Design review of a nanobody against Enterococcus isochorismatase

Target, isochorismatase from Enterococcus: MLVIIDMQNQVLDPTSDFYVPGSEELVDRIAQRLAKARENNELVLFTRDIPIEKKGVEEEIPALQLIPKLAPLPNERVIKKYYFTLPPEKLIEPRIVKLS

Starting nanobody, numbered sequentially along the chain: EVQLVESGGGLVQPGGSLRLSCAASGFTINDRRLAWFRQAPGKEREGVSGIKPKYGITYYADSVKGRFTISSDNAKNTVYLQMNSLRPEDTAVYYCARPDPYAPFNLKEEDYEYWGKGTLVTVSS

All structures and outcomes here are computed rather than measured, each effect coming from a comparison of predicted interfaces.

1. K52→L vs. the parent sequence, here the starting nanobody: the predicted binding advantage goes to the parent. The binder's K52, in CDR2, rests against T15 and S16 of a target loop. With leucine, the nanobody cannot be placed reliably on the target. Leucine is shorter, branched and uncharged, and this comparison does not show which difference matters.

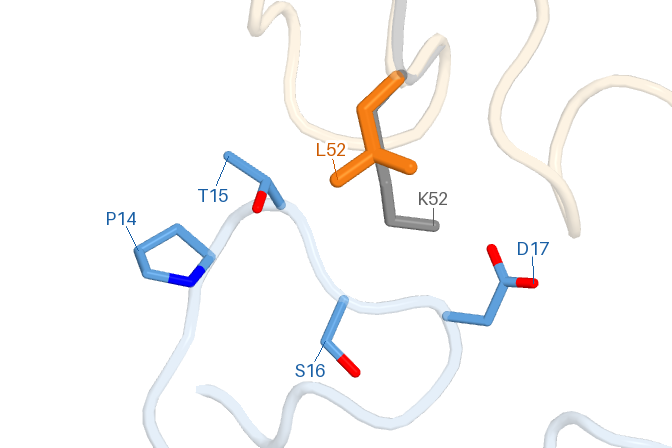
K52→L laid onto the parent's pose, with the old side chain gray, the new one orange and target residues P14, T15, S16 and D17 blue. The close-ups each come from a single predicted structure, whose polar contacts are dashed; the description keeps to bonds found in a majority of the models.

2. The R32→M change is predicted to hurt binding. In the parent, R32 of CDR1 forms a salt bridge with the target's D17, whereas the variant has no dependable docking position. Methionine keeps a long, flexible side chain but cannot pair with a carboxylate, so loss of the charge is a plausible cause. R32 stays.

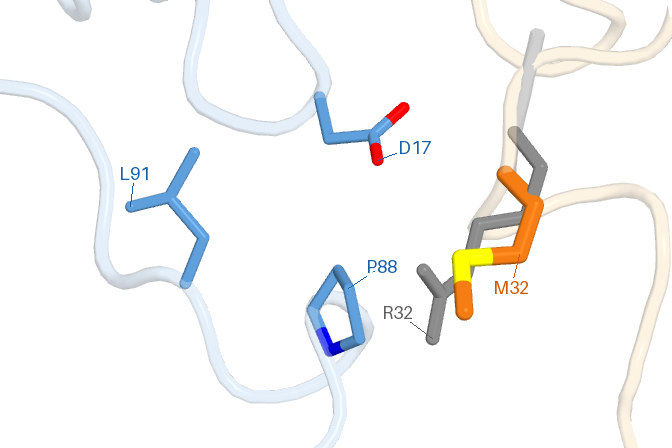
R32→M, shown with target residues D17, P88 and L91.

3. Against the target, the K52→R + F105→S variant is expected to perform worse than the parent sequence. The binder's K52 touches target T15 and S16, and F105 in CDR3 also leans on T15. Arginine preserves the charge with a bulkier tip, while serine removes an aromatic surface. The variant's binding mode is uncertain, and the loss cannot be assigned to either edit alone.

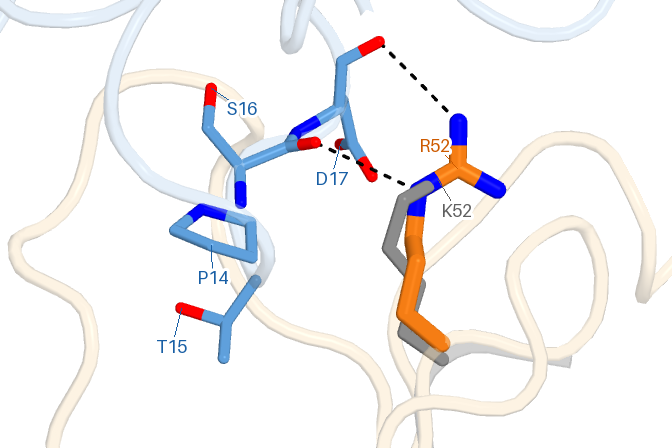
The K52→R edit, shown with target residues P14, T15, S16 and D17.

4. The binder with Y55→R is predicted to outbind the parent sequence. Y55 in CDR2 lies against the target's Y19 and P21. Arginine keeps only the Y19 contact, and elsewhere the binder's Y102 loses touch with target K54. A guanidinium group can interact favorably with an aromatic ring such as that of Y19, but the contacts themselves do not explain the gain. R55 is carried forward.

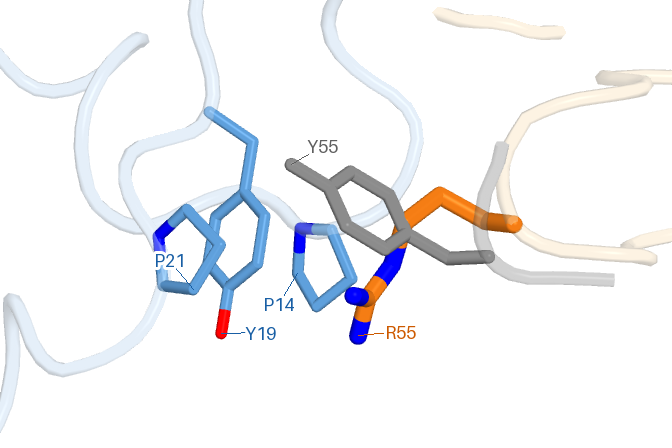
Y55→R, shown with target residues P14, Y19 and P21.

5. Bearing R33→S + Y102→L, the binder is predicted to bind the target far less strongly. R33 in CDR1 makes a salt bridge with target D17. Y102 in CDR3 nestles among target F18, P51 and L64 and hydrogen-bonds to Y83. Serine has no charge, and leucine has neither ring nor hydroxyl. No reliable complex emerges, and either edit could be responsible. Neither is kept.

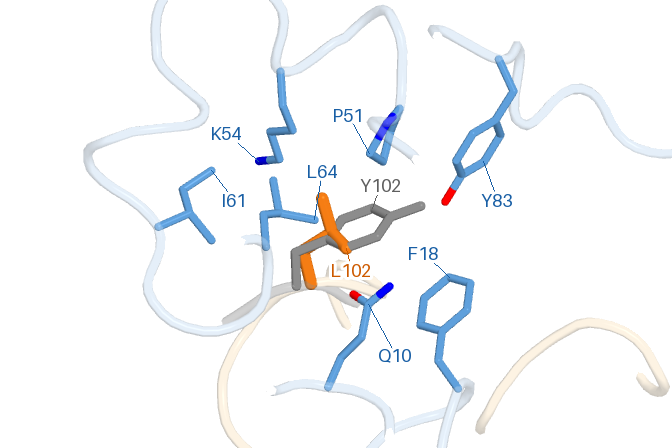
The Y102→L edit, shown with target residues including F18, P51, L64 and Y83.

6. K52→M vs. the parent sequence: the predicted advantage goes to the variant. In this parent, the binder's K52 contacts target P14 and T15 and hydrogen-bonds to the S16 backbone. Methionine touches only T15. Nearby, the binder's I57 leaves P14 and T15, while its R55 now lies against P14 and hydrogen-bonds to that residue's backbone. The gain may come from a flexible, uncharged chain fitting against T15, from the new hold of R55, or both. M52 joins the parent sequence.

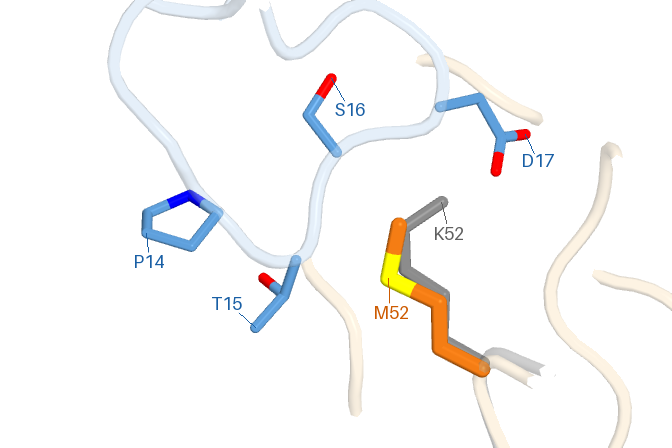
K52→M, shown with target residues P14, T15, S16 and D17.

7. The M52→L + K54→R change hurts modelled binding. Leucine still meets target T15. The binder's K54, in CDR2, has no stable target contact, but arginine there hydrogen-bonds to the backbone of target D17. Meanwhile, the binder's R33 trades its hydrogen bond to the T15 backbone for a backbone hydrogen bond with D17. Leucine at 52 also fares poorly in variant 1, which suggests that its branched shape fits badly, although the edits are not separated here. The parent is unchanged.

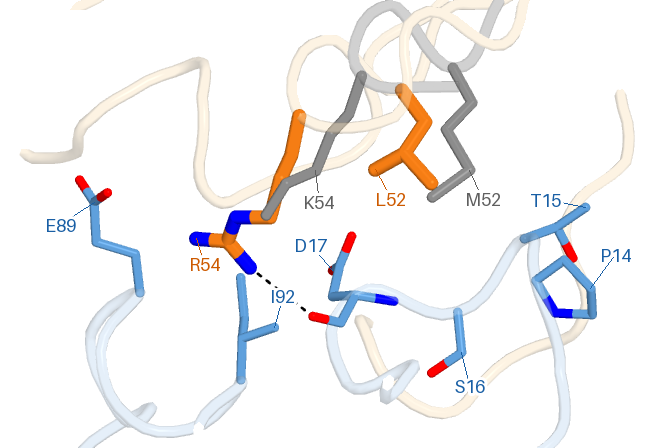
M52→L + K54→R, shown with target residues including T15, S16, D17 and E89.

8. Against the target, the D100→E variant is predicted to perform far worse than the parent sequence. D100 in CDR3 forms a salt bridge with the target's K54. Glutamate preserves that bridge, and the binder's I57 even regains contact with target T15, so the contacts do not account for the drop. One possibility is that the extra methylene makes the same pairing geometrically awkward. D100 stays.

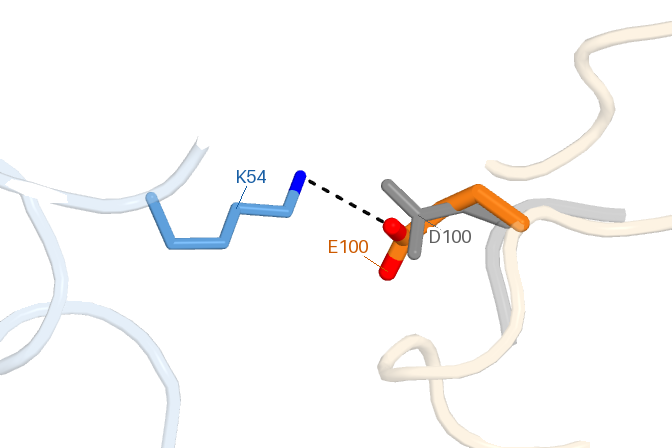
D100→E, shown with target residue K54.

9. The binder with R55→F + R98→K is expected to underperform the parent sequence by a wide margin. R55 rests against target P14 and Y19 and hydrogen-bonds to the P14 backbone, which a phenylalanine side chain cannot do. R98 in CDR3 has no lasting target contact, though it could support the loop's shape. The variant has no trustworthy placement, and the cause could lie with either edit. Both are dropped.

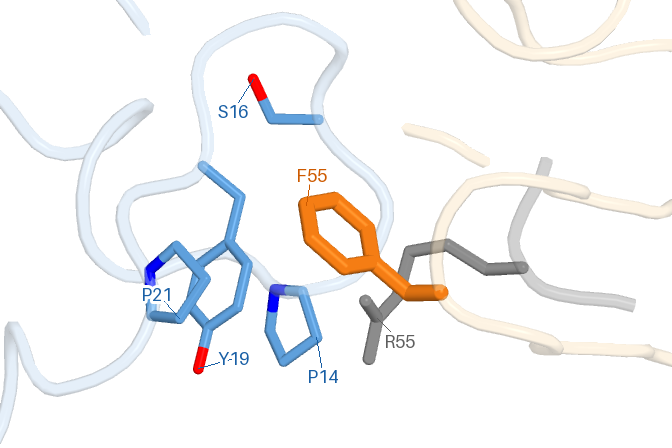
The R55→F edit, shown with target residues P14, S16, Y19 and P21.

10. Bearing K54→R + P99→L, the binder is predicted to bind the target more strongly. Neither binder position, 54 in CDR2 or 99 in CDR3, touches the target consistently before or after, so direct contacts offer no explanation. Replacing proline may let the backbone adjust just ahead of the binder's D100, P101 and Y102, or arginine may contribute through transient interactions. Neither edit can take the credit alone, and both are carried forward.

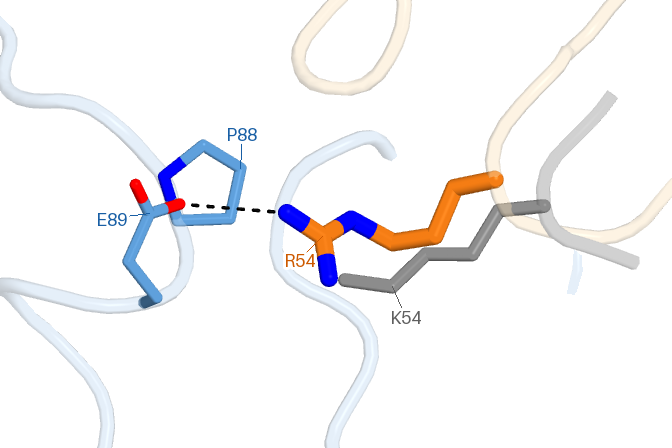
The binder's K54→R edit, shown with target residues P88 and E89.

11. Y59→L vs. the parent sequence: roughly a tie in predicted binding. Neither tyrosine nor leucine at this CDR2 position holds a steady contact with the target, which is consistent with a side chain that contributes little to the interface. The parent keeps Y59.

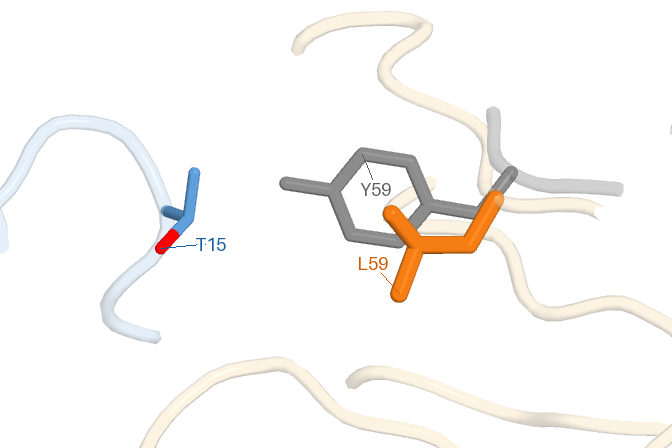
Y59→L, shown with target residue T15.

12. The D31→K + R55→N change is predicted to hurt binding severely. D31 in CDR1 sits against target P88, whereas lysine meets E89, and the binder's R32 takes up contact with P88. Asparagine at 55 retains the hydrogen bond to the target's P14 backbone but loses the packing against P14 and Y19. Arginine's reach may therefore matter beyond that bond, although the charge reversal at 31 could also contribute. Neither edit is retained.

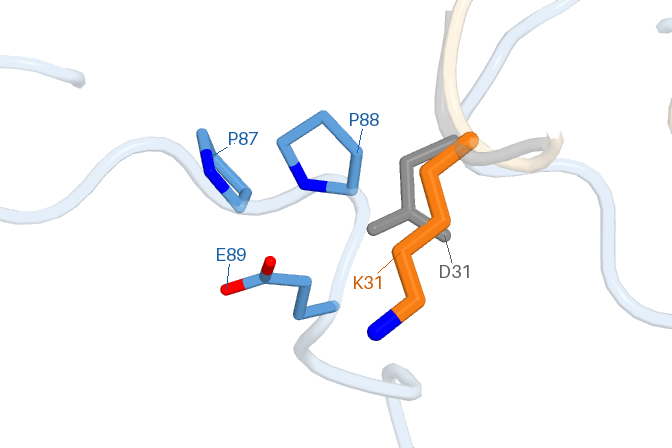
The D31→K edit, shown with target residues P87, P88 and E89.

13. Against the target, the Y102→K variant is computed to perform far worse than the parent sequence. The binder's Y102 now sits among target Q10, F18, P51, K54 and L64 and hydrogen-bonds to Y83 and T85. With lysine, no convincing binding mode remains. This partly hydrophobic pocket probably suits a ring with a polar tip much better than a flexible chain that brings positive charge near target K54. Y102 stays.

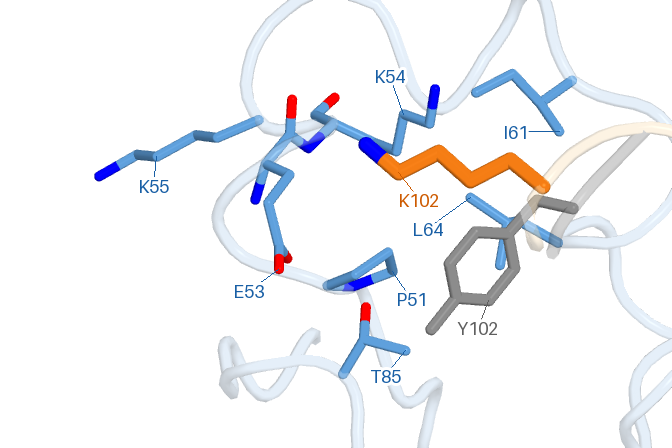
Y102→K laid onto the parent's pose, with target residues including P51, K54, L64 and T85.

14. The binder with D31→M underperforms the parent sequence in predicted binding. Like lysine in variant 12, methionine contacts target E89 instead of P88, and the binder's R32 settles against P88. This time the edit is isolated, so position 31 matters in its own right. Aspartate's short length, its negative charge or both may suit this spot, and it is retained.

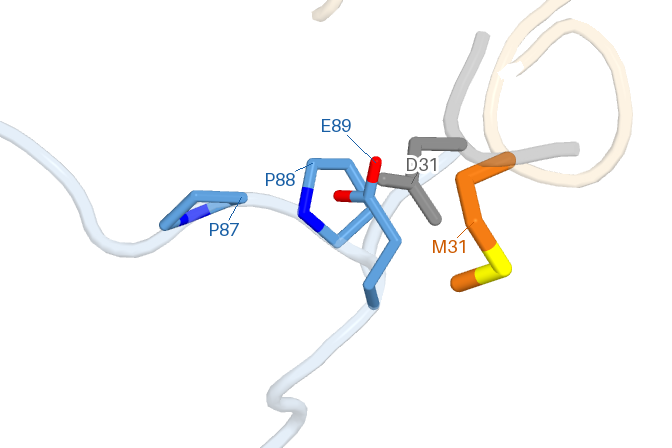
D31→M, shown with target residues P87, P88 and E89.

15. Bearing R54→G, the binder is expected to bind the target less strongly. Neither residue at binder position 54 makes a persistent target contact, which leaves the loss unexplained at that level. Glycine might loosen CDR2, or removing the charge might weaken a longer-range attraction to acidic target residues such as E89. R54 stays.

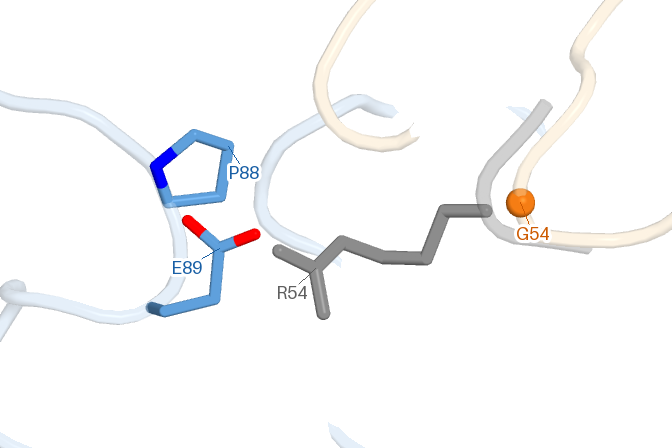
R54→G, shown with target residues P88 and E89.

16. D31→I + R32→Y vs. the parent sequence: a large predicted advantage to the parent. The binder's D31 contacts target P88, while R32 by now only grazes target D17, T85, L86 and P88. The edits exchange neighboring CDR1 charges for bulky, more hydrophobic groups, and the nanobody's position on the target becomes uncertain. The result agrees with the losses in variants 2 and 14, but each edit's share is unknown.

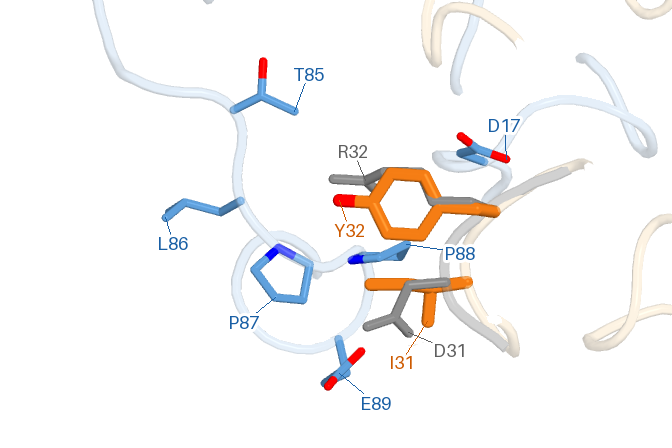
D31→I + R32→Y laid onto the parent's pose, with target residues including D17, T85, L86 and P88.

17. The M52→L + Y102→D change greatly hurts predicted binding. In the parent, M52 rests on target T15 and Y102 occupies the pocket around target F18, P51 and L64. The variant cannot be docked with confidence. A small, charged aspartate is probably a poor match for that pocket, yet leucine at 52 also accompanies losses in variants 1 and 7, so both edits may contribute. Neither is kept.

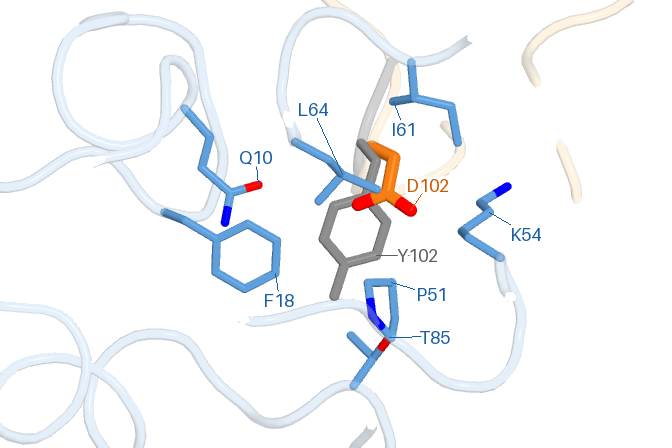
The Y102→D edit laid onto the parent's pose, with target residues including F18, P51, K54 and L64.

The best design overall carries K52→M + K54→R + Y55→R + P99→L. It is predicted to bind far better than the starting nanobody, and its interface is modelled with confidence.

Final sequence: EVQLVESGGGLVQPGGSLRLSCAASGFTINDRRLAWFRQAPGKEREGVSGIMPRRGITYYADSVKGRFTISSDNAKNTVYLQMNSLRPEDTAVYYCARLDPYAPFNLKEEDYEYWGKGTLVTVSS

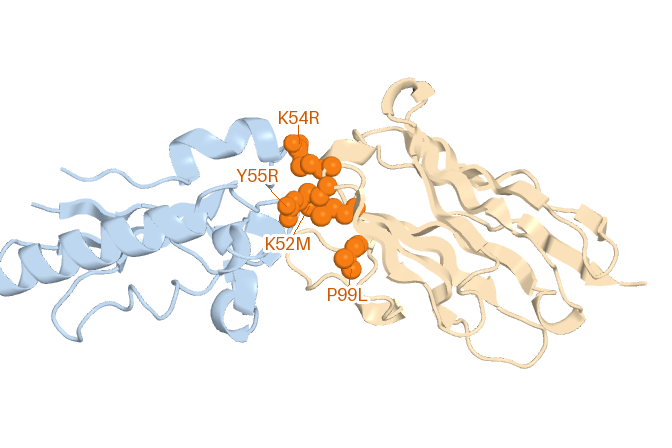
The whole final complex, with the target pale blue, the binder pale orange and the side chains that differ from the start as orange spheres.

The predictions favor a binder that fills the target pocket around F18, P51 and L64 while holding the target loop from P14 to Y19. In CDR3, this means tyrosine at 102, which combines aromatic packing with hydrogen bonds to target Y83 and T85, and a short acidic side chain at 100 to pair with target K54. The binder's P101 and F105 cover target F18 and T15 respectively, though neither is tested alone.

Along the target loop, the favored binder residues are an unbranched, uncharged methionine at 52 against T15 and a long, hydrogen-bonding arginine at 55 against P14 and Y19. The binder's R33 supplies the salt bridge to D17 and a hydrogen bond to the T15 backbone. Its D31, R32 and R54 are also worth keeping despite little or no steady contact, as is L99, which is only tested alongside R54.

The predictions argue against lengthening the binder's D100 to glutamate, removing the ring at 102, placing leucine at 52 or glycine at 54, and exchanging the charges at 31 and 32 for hydrophobic side chains.